The target is a polyketide synthase from Streptomycetaceae, possibly a single domain of it.

Target sequence: MSTDSLTTLRGELATMSGDEAIVLIEDKVAELAAAVLHTSVDRIDRTSRLDLLGIDSLMFLELSTALHRHLGCDIPTLELMGAAHLPDIAKRALHRIQRPGSPDPTTTVAVPERSEHA

Starting antibody Fv, with heavy (HC) and light (LC) chains each numbered sequentially: VH: EVQLVESGGGLVKPGGSLRLSCAASGFLFDFYAMHWVRQAPGKGLEWVSSINSNGSRIYYADSVKGRFTISRDNSGNSLFLQMNSLRVEDTAVYYCARISVSSSRGPYYIHRVNWGQGTLVTVSS VL: QSVLTQTPSASGTPGQRVTISCSGSRSKIGDNAIYWFQQFPGAAPQLLIYRDDKRPSGVPARFSGSKSDTSASLAISGLRSEDEAHYYCAALEGGNRIIVFGGGTKVTVL

A model of the two together, with the target as the first chain:
């Protein structure tokens, strides 16, 4: 996710209540999970455990990559596998997006003083 | 600030084609459904087409099905309307719009509503 | 598919209350979120009321919305000359999938 896109996301979230912000992120997480499962977002039971939705270990890696690409957050695959359901993933993602100075794995190898986030 | 800027309108003969574009800025374009709405001169608003955030769900008004194609380029923050087999009754100002209602469960919802200024399409012999 | 029916015009003098109606089937009105848009001549529409009766920030309290199973209403209390515009109801079917507009109501301030 580009720096400009992440700045826009954080700015838009800052104009929302916490309930609105979590709904926005949950809708996006569900869309990404549906893409990984090759199904429509309307068919996703958001209250179901992730393994019961049919997400296997390779798909959790795909989901982790998609979350980084689209939300700019880095949730380890093992943490995703331990999440209860899609709303739990959304909560974890929102926390990382709102945390100042969140690490970006693609920039952690950069020279020490450049990774300025929000 | 949210901006939606339409372009591509103009004068075209019946049976012709036009491609409308809408450049979006100031919000995360790939998070929201987008819409085309048109207004014939002196007439009311008419919904034309909708596309969800990732483009996997597309809907058309019956009056344009088979002739118009909505698409989006999320990496380029752009919405498109390809209009083929144009008719005189397609003459209108075409608006690009974000009209978003949360699809999440319960009493909570998000609304975000933004309109472009419109681009005029005139279909005349 | 059903069209939302609006009265084509309404008028009042400054300070009066004007009510605009929007009627349709239960599947169009009662089952859906109803939005109201205000449009001045030569301008794009602007959101006035969302989800039946809620005002966005910046919309004066003299605008109010209400809904029953087959009807939605927009009321303008304390009518002002700047309220002269077209007003459209809209039903959002399927949570952003399809938008059904009413035919519009021209409000004239006498």
């Amino acid at each position: 996710m580009s720096t400009d896109s992440l700045t826009t996301l954080r700015g838009e979230l800052a104009t929302m209540s916490g309930d609105e912000a979590i709904v926005l992120i949950e809708d996006k997480v569900a869309e990404l999970a549906a893409a990984v499962l090759h199904t429509s977002v309307d068919r996703i039971d958001r209250t179901s455990r992730l393994d019961l939705l049919g997400i296997d270990s390779l798909m959790f890696l795909e989901l982790s990559t998609a979350l980084h690409r689209h939300l700019g957050c880095d949730i380890p695959t093992l943490e995703l596998m331990g999440a209860a359901h899609l709303p739990d993933i959304a909560k974890r993602a929102l926390h990382r997006i709102q945390r100042p100075g969140s690490p970006d794995p693609t920039t952690t190898v950069a020279v020490p003083e450049r990774s300025e986030h929000a | 600030e949210v901006q939606l800027v339409e372009s591509g309108g103009g004068l075209v003969k019946p049976g012709g084609s036009l491609r409308l574009s809408c450049a979006a800025s100031g919000f995360l374009f790939d998070f929201y459904a987008m819409h085309w709405v048109r207004q014939a001169p002196g007439k009311g608003l008419e919904w034309v087409s909708s596309i969800n955030s990732n483009g996997s769900r597309i809907y058309y008004a019956d009056s344009v099905k088979g002739r118009f194609t909505i698409s989006r380029d999320n990496s380029g923050n752009s919405l498109f309307l390809q209009m083929n087999s144009l008719r005189v009754e397609d003459t209108a100002v075409y608006y690009c719009a974000r009209i978003s209602v949360s699809s999440s469960r319960g009493p909570y919802y998000i609304h975000r509503v933004n309109w472009g200024q419109g681009t005029l399409v005139t279909v005349s012999s | 598919q059903s069209v939302l029916t609006q009265t084509p015009s309404a008028s009042g003098t400054p300070g009066q209350r004007v009510t605009i109606s929007c009627s349709g089937s239960r599947s169009k009105i009662g089952d859906n979120a109803i939005y109201w848009f205000q449009q001045f001549p030569g301008a794009a529409p602007q959101l006035l009321i969302y989800r039946d009766d809620k005002r966005p920030s910046g919309v004066p309290a003299r605008f109010s919305g209400s809904k029953s199973d087959t009807s939605a209403s927009l009321a303008i209390s304390g009518l002002r000359s700047e309220d002269e515009a077209h007003y459209y109801c809209a039903a959002l079917e399927g949570g952003n999938r399809i938008i059904v507009f009413g035919g519009g109501t021209k409000v004239t301030v006498l």

All structures and binding outcomes here were predicted by computation rather than measured.

The first mutant, HC Ser104Tyr/His111Tyr, outperformed the starting design in silico. In CDR-H3, Ser104 had hydrogen-bonded to target Asp27 and Arg46, whereas the tyrosine lay against target Asp19 and Ile22. His111 had made no steady contact, and its replacement reached target Glu20. The larger rings may have buried more surface, though their contributions could not be separated. Both mutations were carried forward.

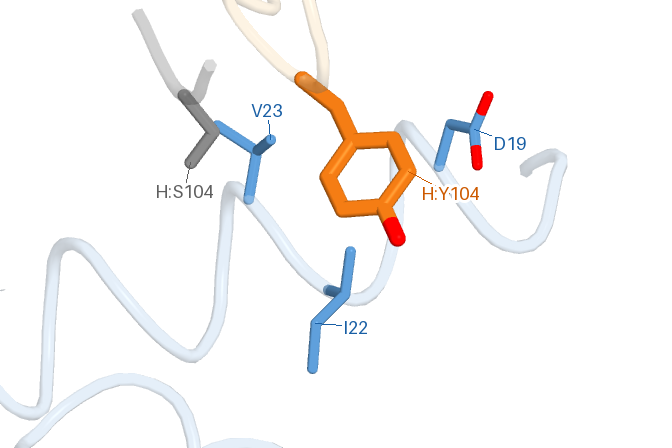
HC Ser104Tyr near target Asp19, Ile22 and Val23, with the old binder laid onto the new pose, the old side chain gray, the new one orange and target residues blue. The close-ups each come from a single predicted structure, whose polar contacts are dashed; some don't hold up in repeat predictions, and the text doesn't count them.

Predicted affinity was far lower for HC Tyr109Phe/Arg112Leu than for the best design so far. Phe109 found target Val23, but Leu112 only rested on target Met16, where the arginine had hydrogen-bonded to target Thr15. The pose shifted, and HC Asp30 lost its bonds to target Lys28. The new greasy contacts apparently did not make up for the polar ones, and the pair was dropped.

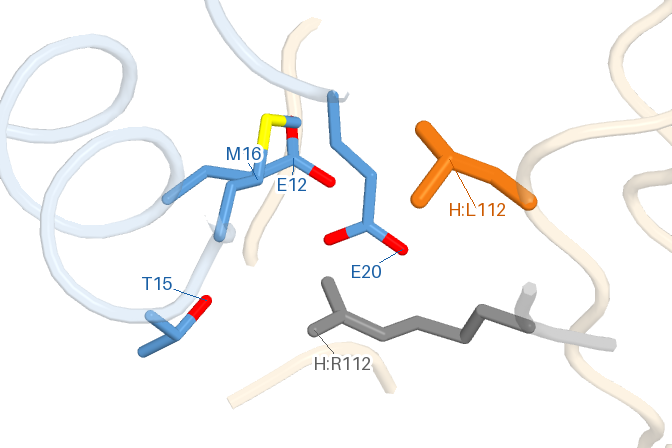
HC Arg112Leu with target Glu12, Thr15, Met16 and Glu20.

The calculation strongly disfavored HC Asp30Tyr/Val101Tyr. Asp30, in CDR-H1, had held target Lys28 through a salt bridge and a backbone hydrogen bond, while Val101 in CDR-H3 had only grazed target Val23. The mutant could not be placed reliably, so there were no new contacts to interpret. Lost charge or added bulk could have been responsible.

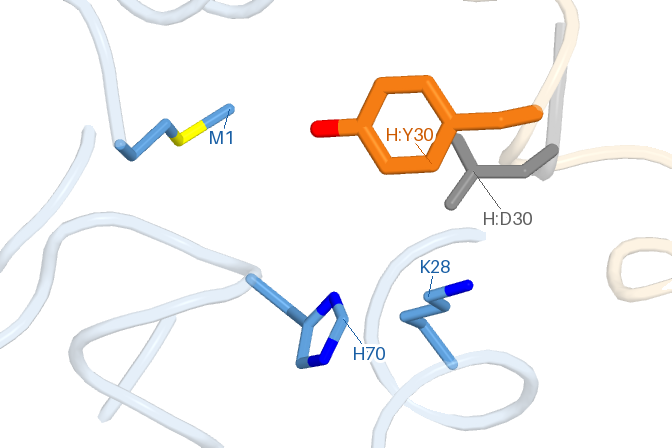
HC Asp30Tyr with target Met1, Lys28 and His70.

HC Arg57Lys/Arg112Lys underperformed by a wide margin in silico. In CDR-H2, Lys57 kept the salt bridge to target Asp42 but not the arginine's packing against it. Lys112 merely brushed target Thr15, losing the hydrogen bonds. Since both charges were preserved, the difference may have lain in arginine's reach and its broad, hydrogen-bonding guanidinium group.

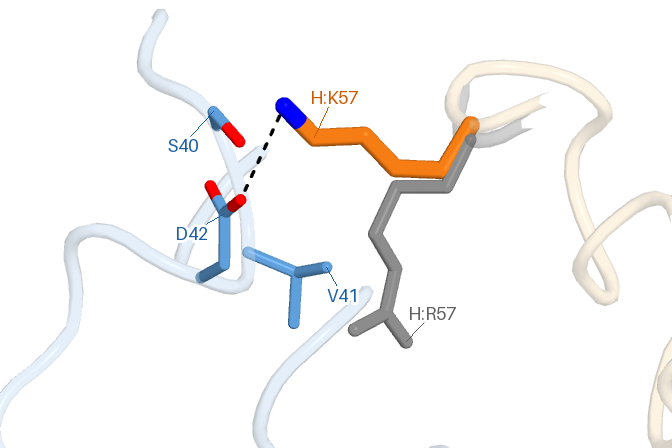
HC Arg57Lys with target Ser40, Val41 and Asp42.

With HC Tyr109Lys/Tyr111Lys, predicted affinity was much lower. Tyr109 had been marginal, but Tyr111 had packed against target Glu20. The lysines hardly engaged target Asp19 and Glu20 and formed no salt bridges. The pose also moved, taking HC Tyr104 off target Asp19 and Ile22. Simply placing positive charge near this acidic patch seemed a poor substitute for the rings.

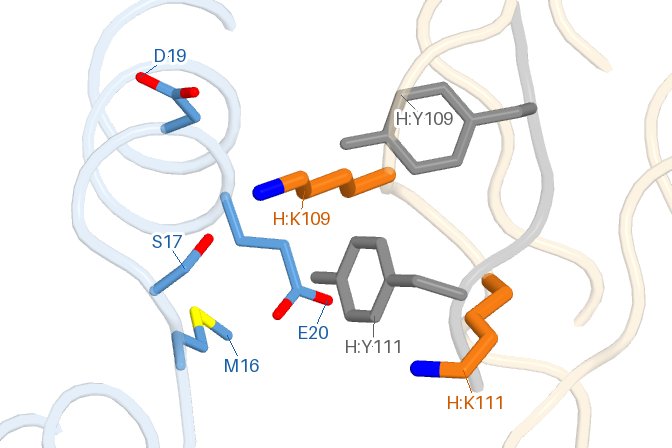
HC Tyr109Lys/Tyr111Lys with target Met16, Ser17, Asp19 and Glu20.

The single mutation HC Asp30Asn was heavily disfavored by the calculation. Asparagine kept the backbone hydrogen bond to target Lys28 but could not form the salt bridge, and HC Asn54 lost contact with target Glu31. The two side chains are nearly the same size, which pointed to the negative charge as the useful feature.

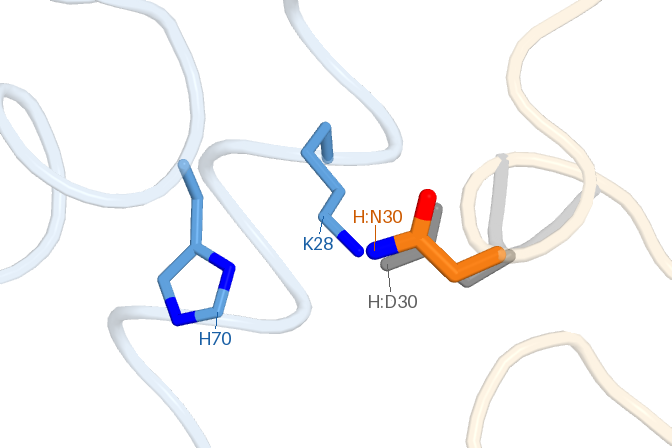
HC Asp30Asn with target Lys28 and His70.

HC Ser100Trp raised predicted affinity above that of the best design so far. The serine, in CDR-H3, had no persistent partner, whereas the indole spread over target Met16 in a loop and Glu20, Val23 and Leu24 on a helix. HC Ser102 also gained a hydrogen bond to target Asp27, although some contacts elsewhere lapsed. Covering this largely hydrophobic patch was the likely benefit, and Trp100 was kept.

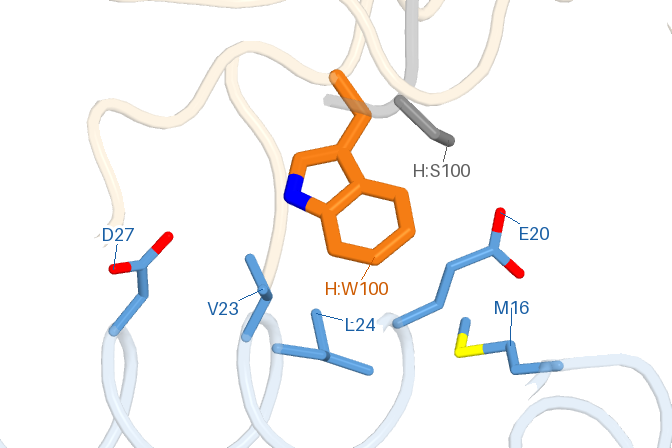
HC Ser100Trp with target Met16, Glu20, Val23, Leu24 and Asp27.

The calculation favored HC Leu28Ala/Arg57Glu, which became the best design so far. In CDR-H1, Leu28 had packed against target Ser5, Thr8 and Leu9. Alanine retained only Leu9 but added a backbone hydrogen bond to target Glu12, perhaps because the smaller residue let the main chain approach. Glu57 replaced a salt bridge to target Asp42 with a nearby like charge. That contact does not explain a gain, and Glu57 may simply have been tolerated.

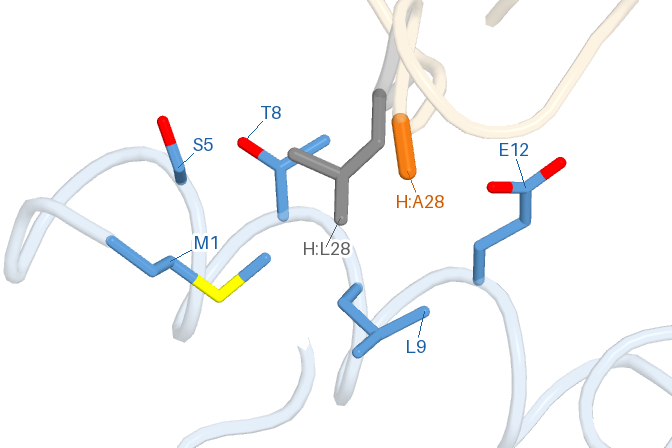
HC Leu28Ala with target Met1, Ser5, Thr8, Leu9 and Glu12.

HC Phe31Glu/Asn54Arg fell far below the new best design in silico. Phe31, in CDR-H1, had nestled among target Met1, Leu9, Leu24, Lys28 and Leu71, and Asn54, in CDR-H2, had rested on target Glu31. No trustworthy pose emerged for the mutant. Burying a carboxylate in that mostly nonpolar pocket would be costly, though the arginine could also have contributed.

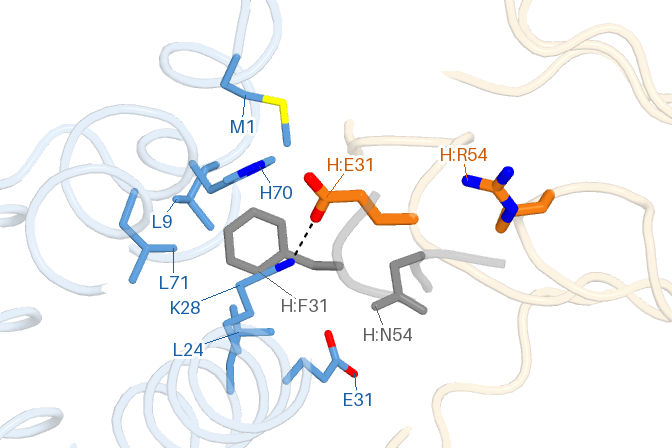
HC Phe31Glu/Asn54Arg with target Met1, Leu9, Leu24, Lys28, Glu31, His70 and Leu71.

For HC Tyr32Thr/Arg112Pro, predicted affinity dropped sharply. Tyr32, in CDR-H1, had hydrogen-bonded to target Glu12 and packed against it and Leu24, while Arg112 by now formed a salt bridge with target Glu20. Neither replacement held a steady contact, and HC Trp100 came away from target Met16 and Glu20. The shorter side chains presumably could not reach, and proline may also have distorted CDR-H3.

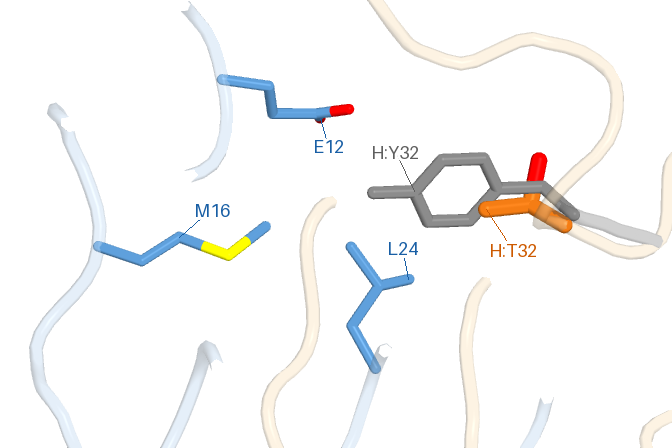
HC Tyr32Thr with target Glu12, Met16 and Leu24.

HC Phe31Leu underperformed in silico. Leucine still touched target Leu24, Lys28 and Leu71 but no longer Met1 or Leu9. Hydrophobicity alone seemed insufficient, with the larger ring needed to span the pocket.

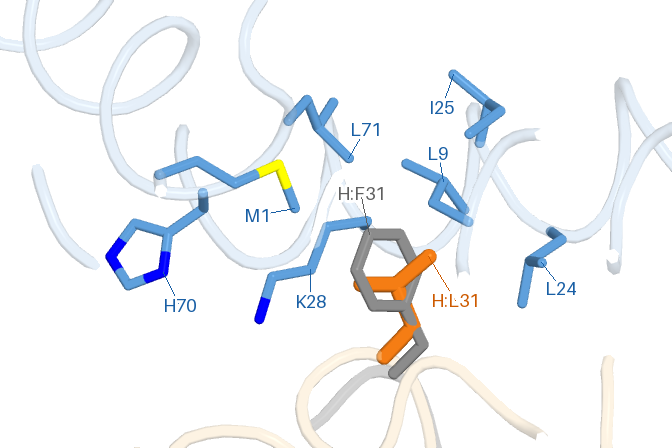
HC Phe31Leu with target Met1, Leu9, Leu24, Lys28 and Leu71.

HC Tyr32Phe/Asn54Gly was disfavored by the calculation. Phe32 stayed on target Leu24 but, lacking the hydroxyl, let go of target Glu12, and the backbone bond from HC Ala28 to Glu12 disappeared too. Gly54 scarcely reached target Glu31. The weakened network around Glu12 was a plausible cause, although the glycine's share was unknown.

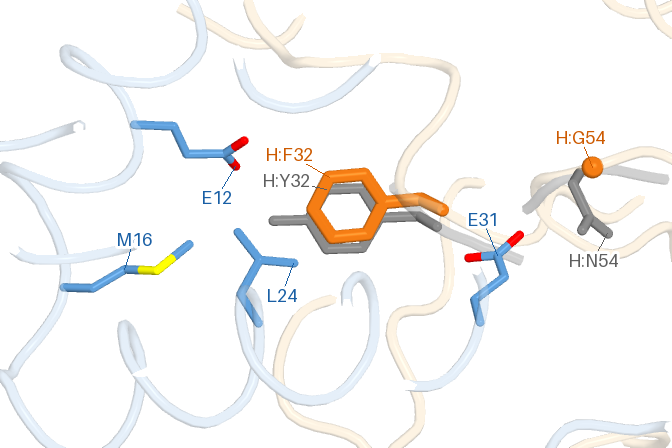
HC Tyr32Phe/Asn54Gly with target Glu12, Met16, Leu24 and Glu31.

The reversion HC Tyr104Ser left predicted affinity about the same, so the tyrosine stayed. In this background it had packed against target Val23 and Glu26. Serine kept Val23 and recovered its hydrogen bonds to target Asp27 and Arg46, while HC Arg105 gained a salt bridge to target Asp19. Polar bonds apparently compensated for the ring. This hinted that HC Tyr111 had driven the first mutant's gain, though the design had changed since.

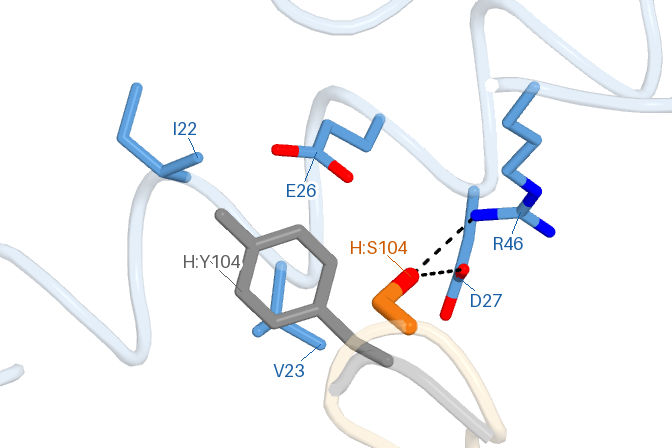
HC Tyr104Ser with target Ile22, Val23, Glu26, Asp27 and Arg46.

HC Tyr104Trp performed on a par with the best design so far in silico and was not adopted. The indole retained target Val23 and Glu26, reached Ile22 and hydrogen-bonded to Glu26. The extra contacts brought no clear advantage, suggesting a permissive position.

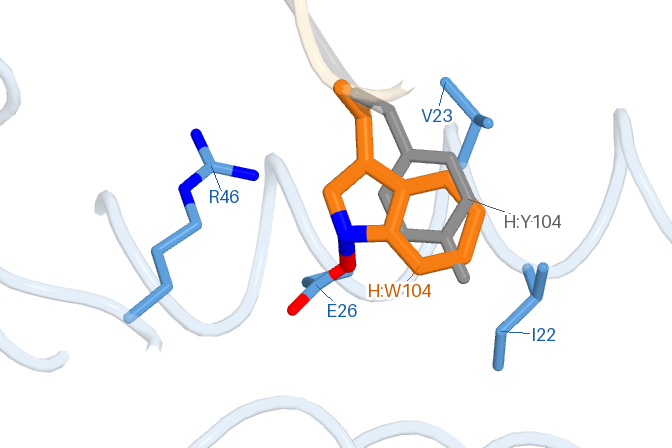
HC Tyr104Trp with target Ile22, Val23, Glu26 and Arg46.

The calculation was essentially indifferent to HC Asn54Pro, and the asparagine remained. Proline sat against target Glu31 as asparagine had, and HC Tyr104 picked up a hydrogen bond to target Glu26. Modest packing seemed to suffice here, with no need for the amide.

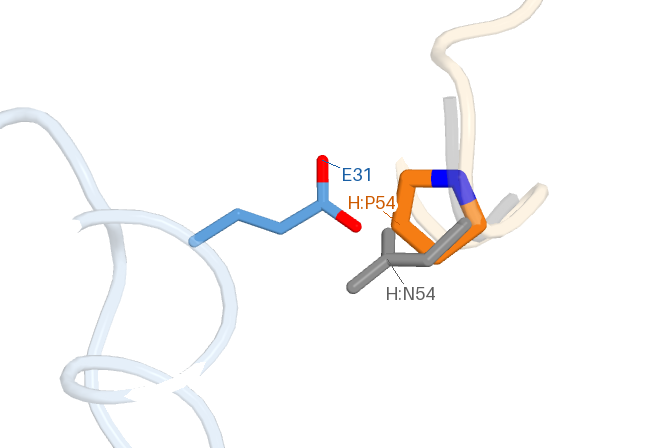
HC Asn54Pro with target Glu31.

Predicted affinity was lower for HC Tyr111Arg/Arg112Glu. Arg111 preserved the tyrosine's contact with target Val23, but Glu112 lost the salt bridge to target Glu20 and found no other partner. Reversing the charge beside an acidic patch was the more evident liability, though it was not tested alone.

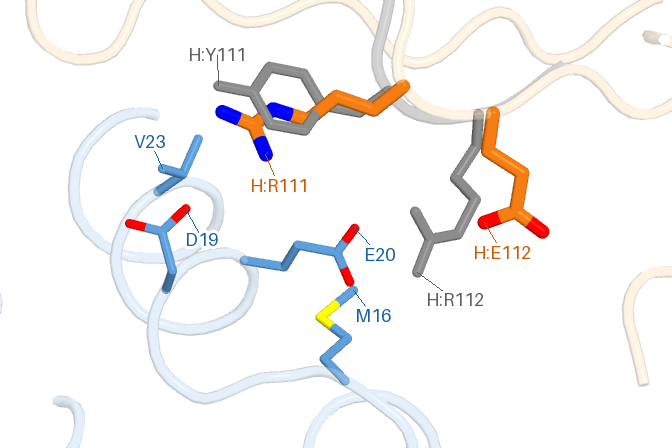
HC Tyr111Arg/Arg112Glu with target Met16, Asp19, Glu20 and Val23.

HC Phe31Tyr underperformed the best design so far in silico. The ring kept target Leu9, Leu24 and Lys28 and gained a hydrogen bond to the backbone of target His70, but lost Met1 and Leu71. The hydroxyl may have pulled the ring out of its best fit, costing more than the new bond returned.

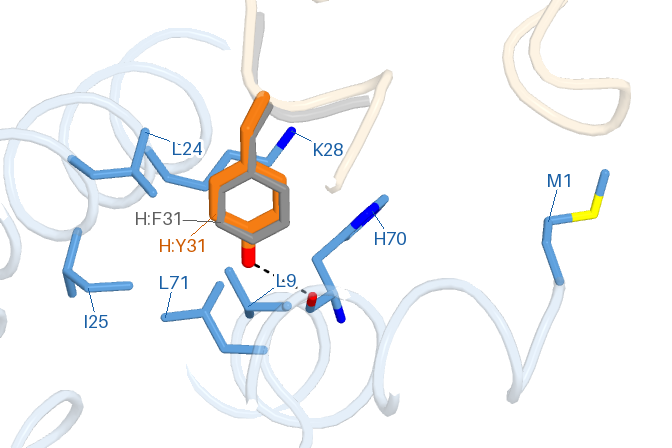
HC Phe31Tyr with target Met1, Leu9, Leu24, Lys28, His70 and Leu71.

The best design overall carried HC Leu28Ala/Arg57Glu/Ser100Trp/Ser104Tyr/His111Tyr and an unchanged LC. Its interface was modelled with confidence, and its predicted affinity was far higher than the starting design's.

Final sequence: VH: EVQLVESGGGLVKPGGSLRLSCAASGFAFDFYAMHWVRQAPGKGLEWVSSINSNGSEIYYADSVKGRFTISRDNSGNSLFLQMNSLRVEDTAVYYCARIWVSSYRGPYYIYRVNWGQGTLVTVSS VL: QSVLTQTPSASGTPGQRVTISCSGSRSKIGDNAIYWFQQFPGAAPQLLIYRDDKRPSGVPARFSGSKSDTSASLAISGLRSEDEAHYYCAALEGGNRIIVFGGGTKVTVL

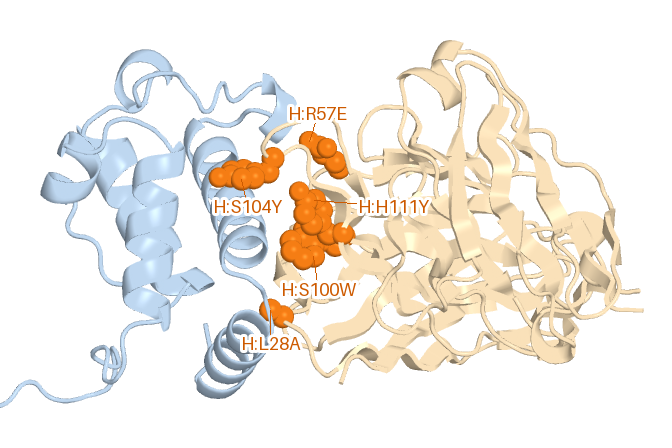
The whole final complex, with the target pale blue, the binder pale orange and side chains that differ from the start as orange spheres.

Taken together, the predictions favored large aromatic side chains on the target's hydrophobic surfaces around Leu24. HC Phe31 suited the pocket formed with target Met1, Leu9, Lys28 and Leu71 better than leucine or tyrosine did. HC Trp100 covered target Met16, Glu20, Val23 and Leu24, with HC Tyr111 alongside on Val23.

Around this core, the calculation favored specific polar partners. Target Glu12 was held by HC Tyr32, the backbone of HC Ala28 and a salt bridge from HC Arg98. Beside target Lys28, HC Asp30 was preferred to asparagine, although only its backbone bond persisted in the final model. HC Arg112 paired with target Glu20, and every mutant replacing it fared worse, always in company with another mutation. The salt bridge from LC Arg97 to target Asp42 persisted but was never tested.

There was latitude at HC 104, which accepted serine, tyrosine or tryptophan, and at HC 54, which accepted proline, while HC Glu57 had no demonstrated merit of its own. The predictions argued against shrinking HC Phe31 or making it polar, neutralizing HC Asp30, removing the hydroxyl of HC Tyr32, and trading HC Arg112 or the tyrosines at HC 109 and 111 for lysine on the strength of charge alone.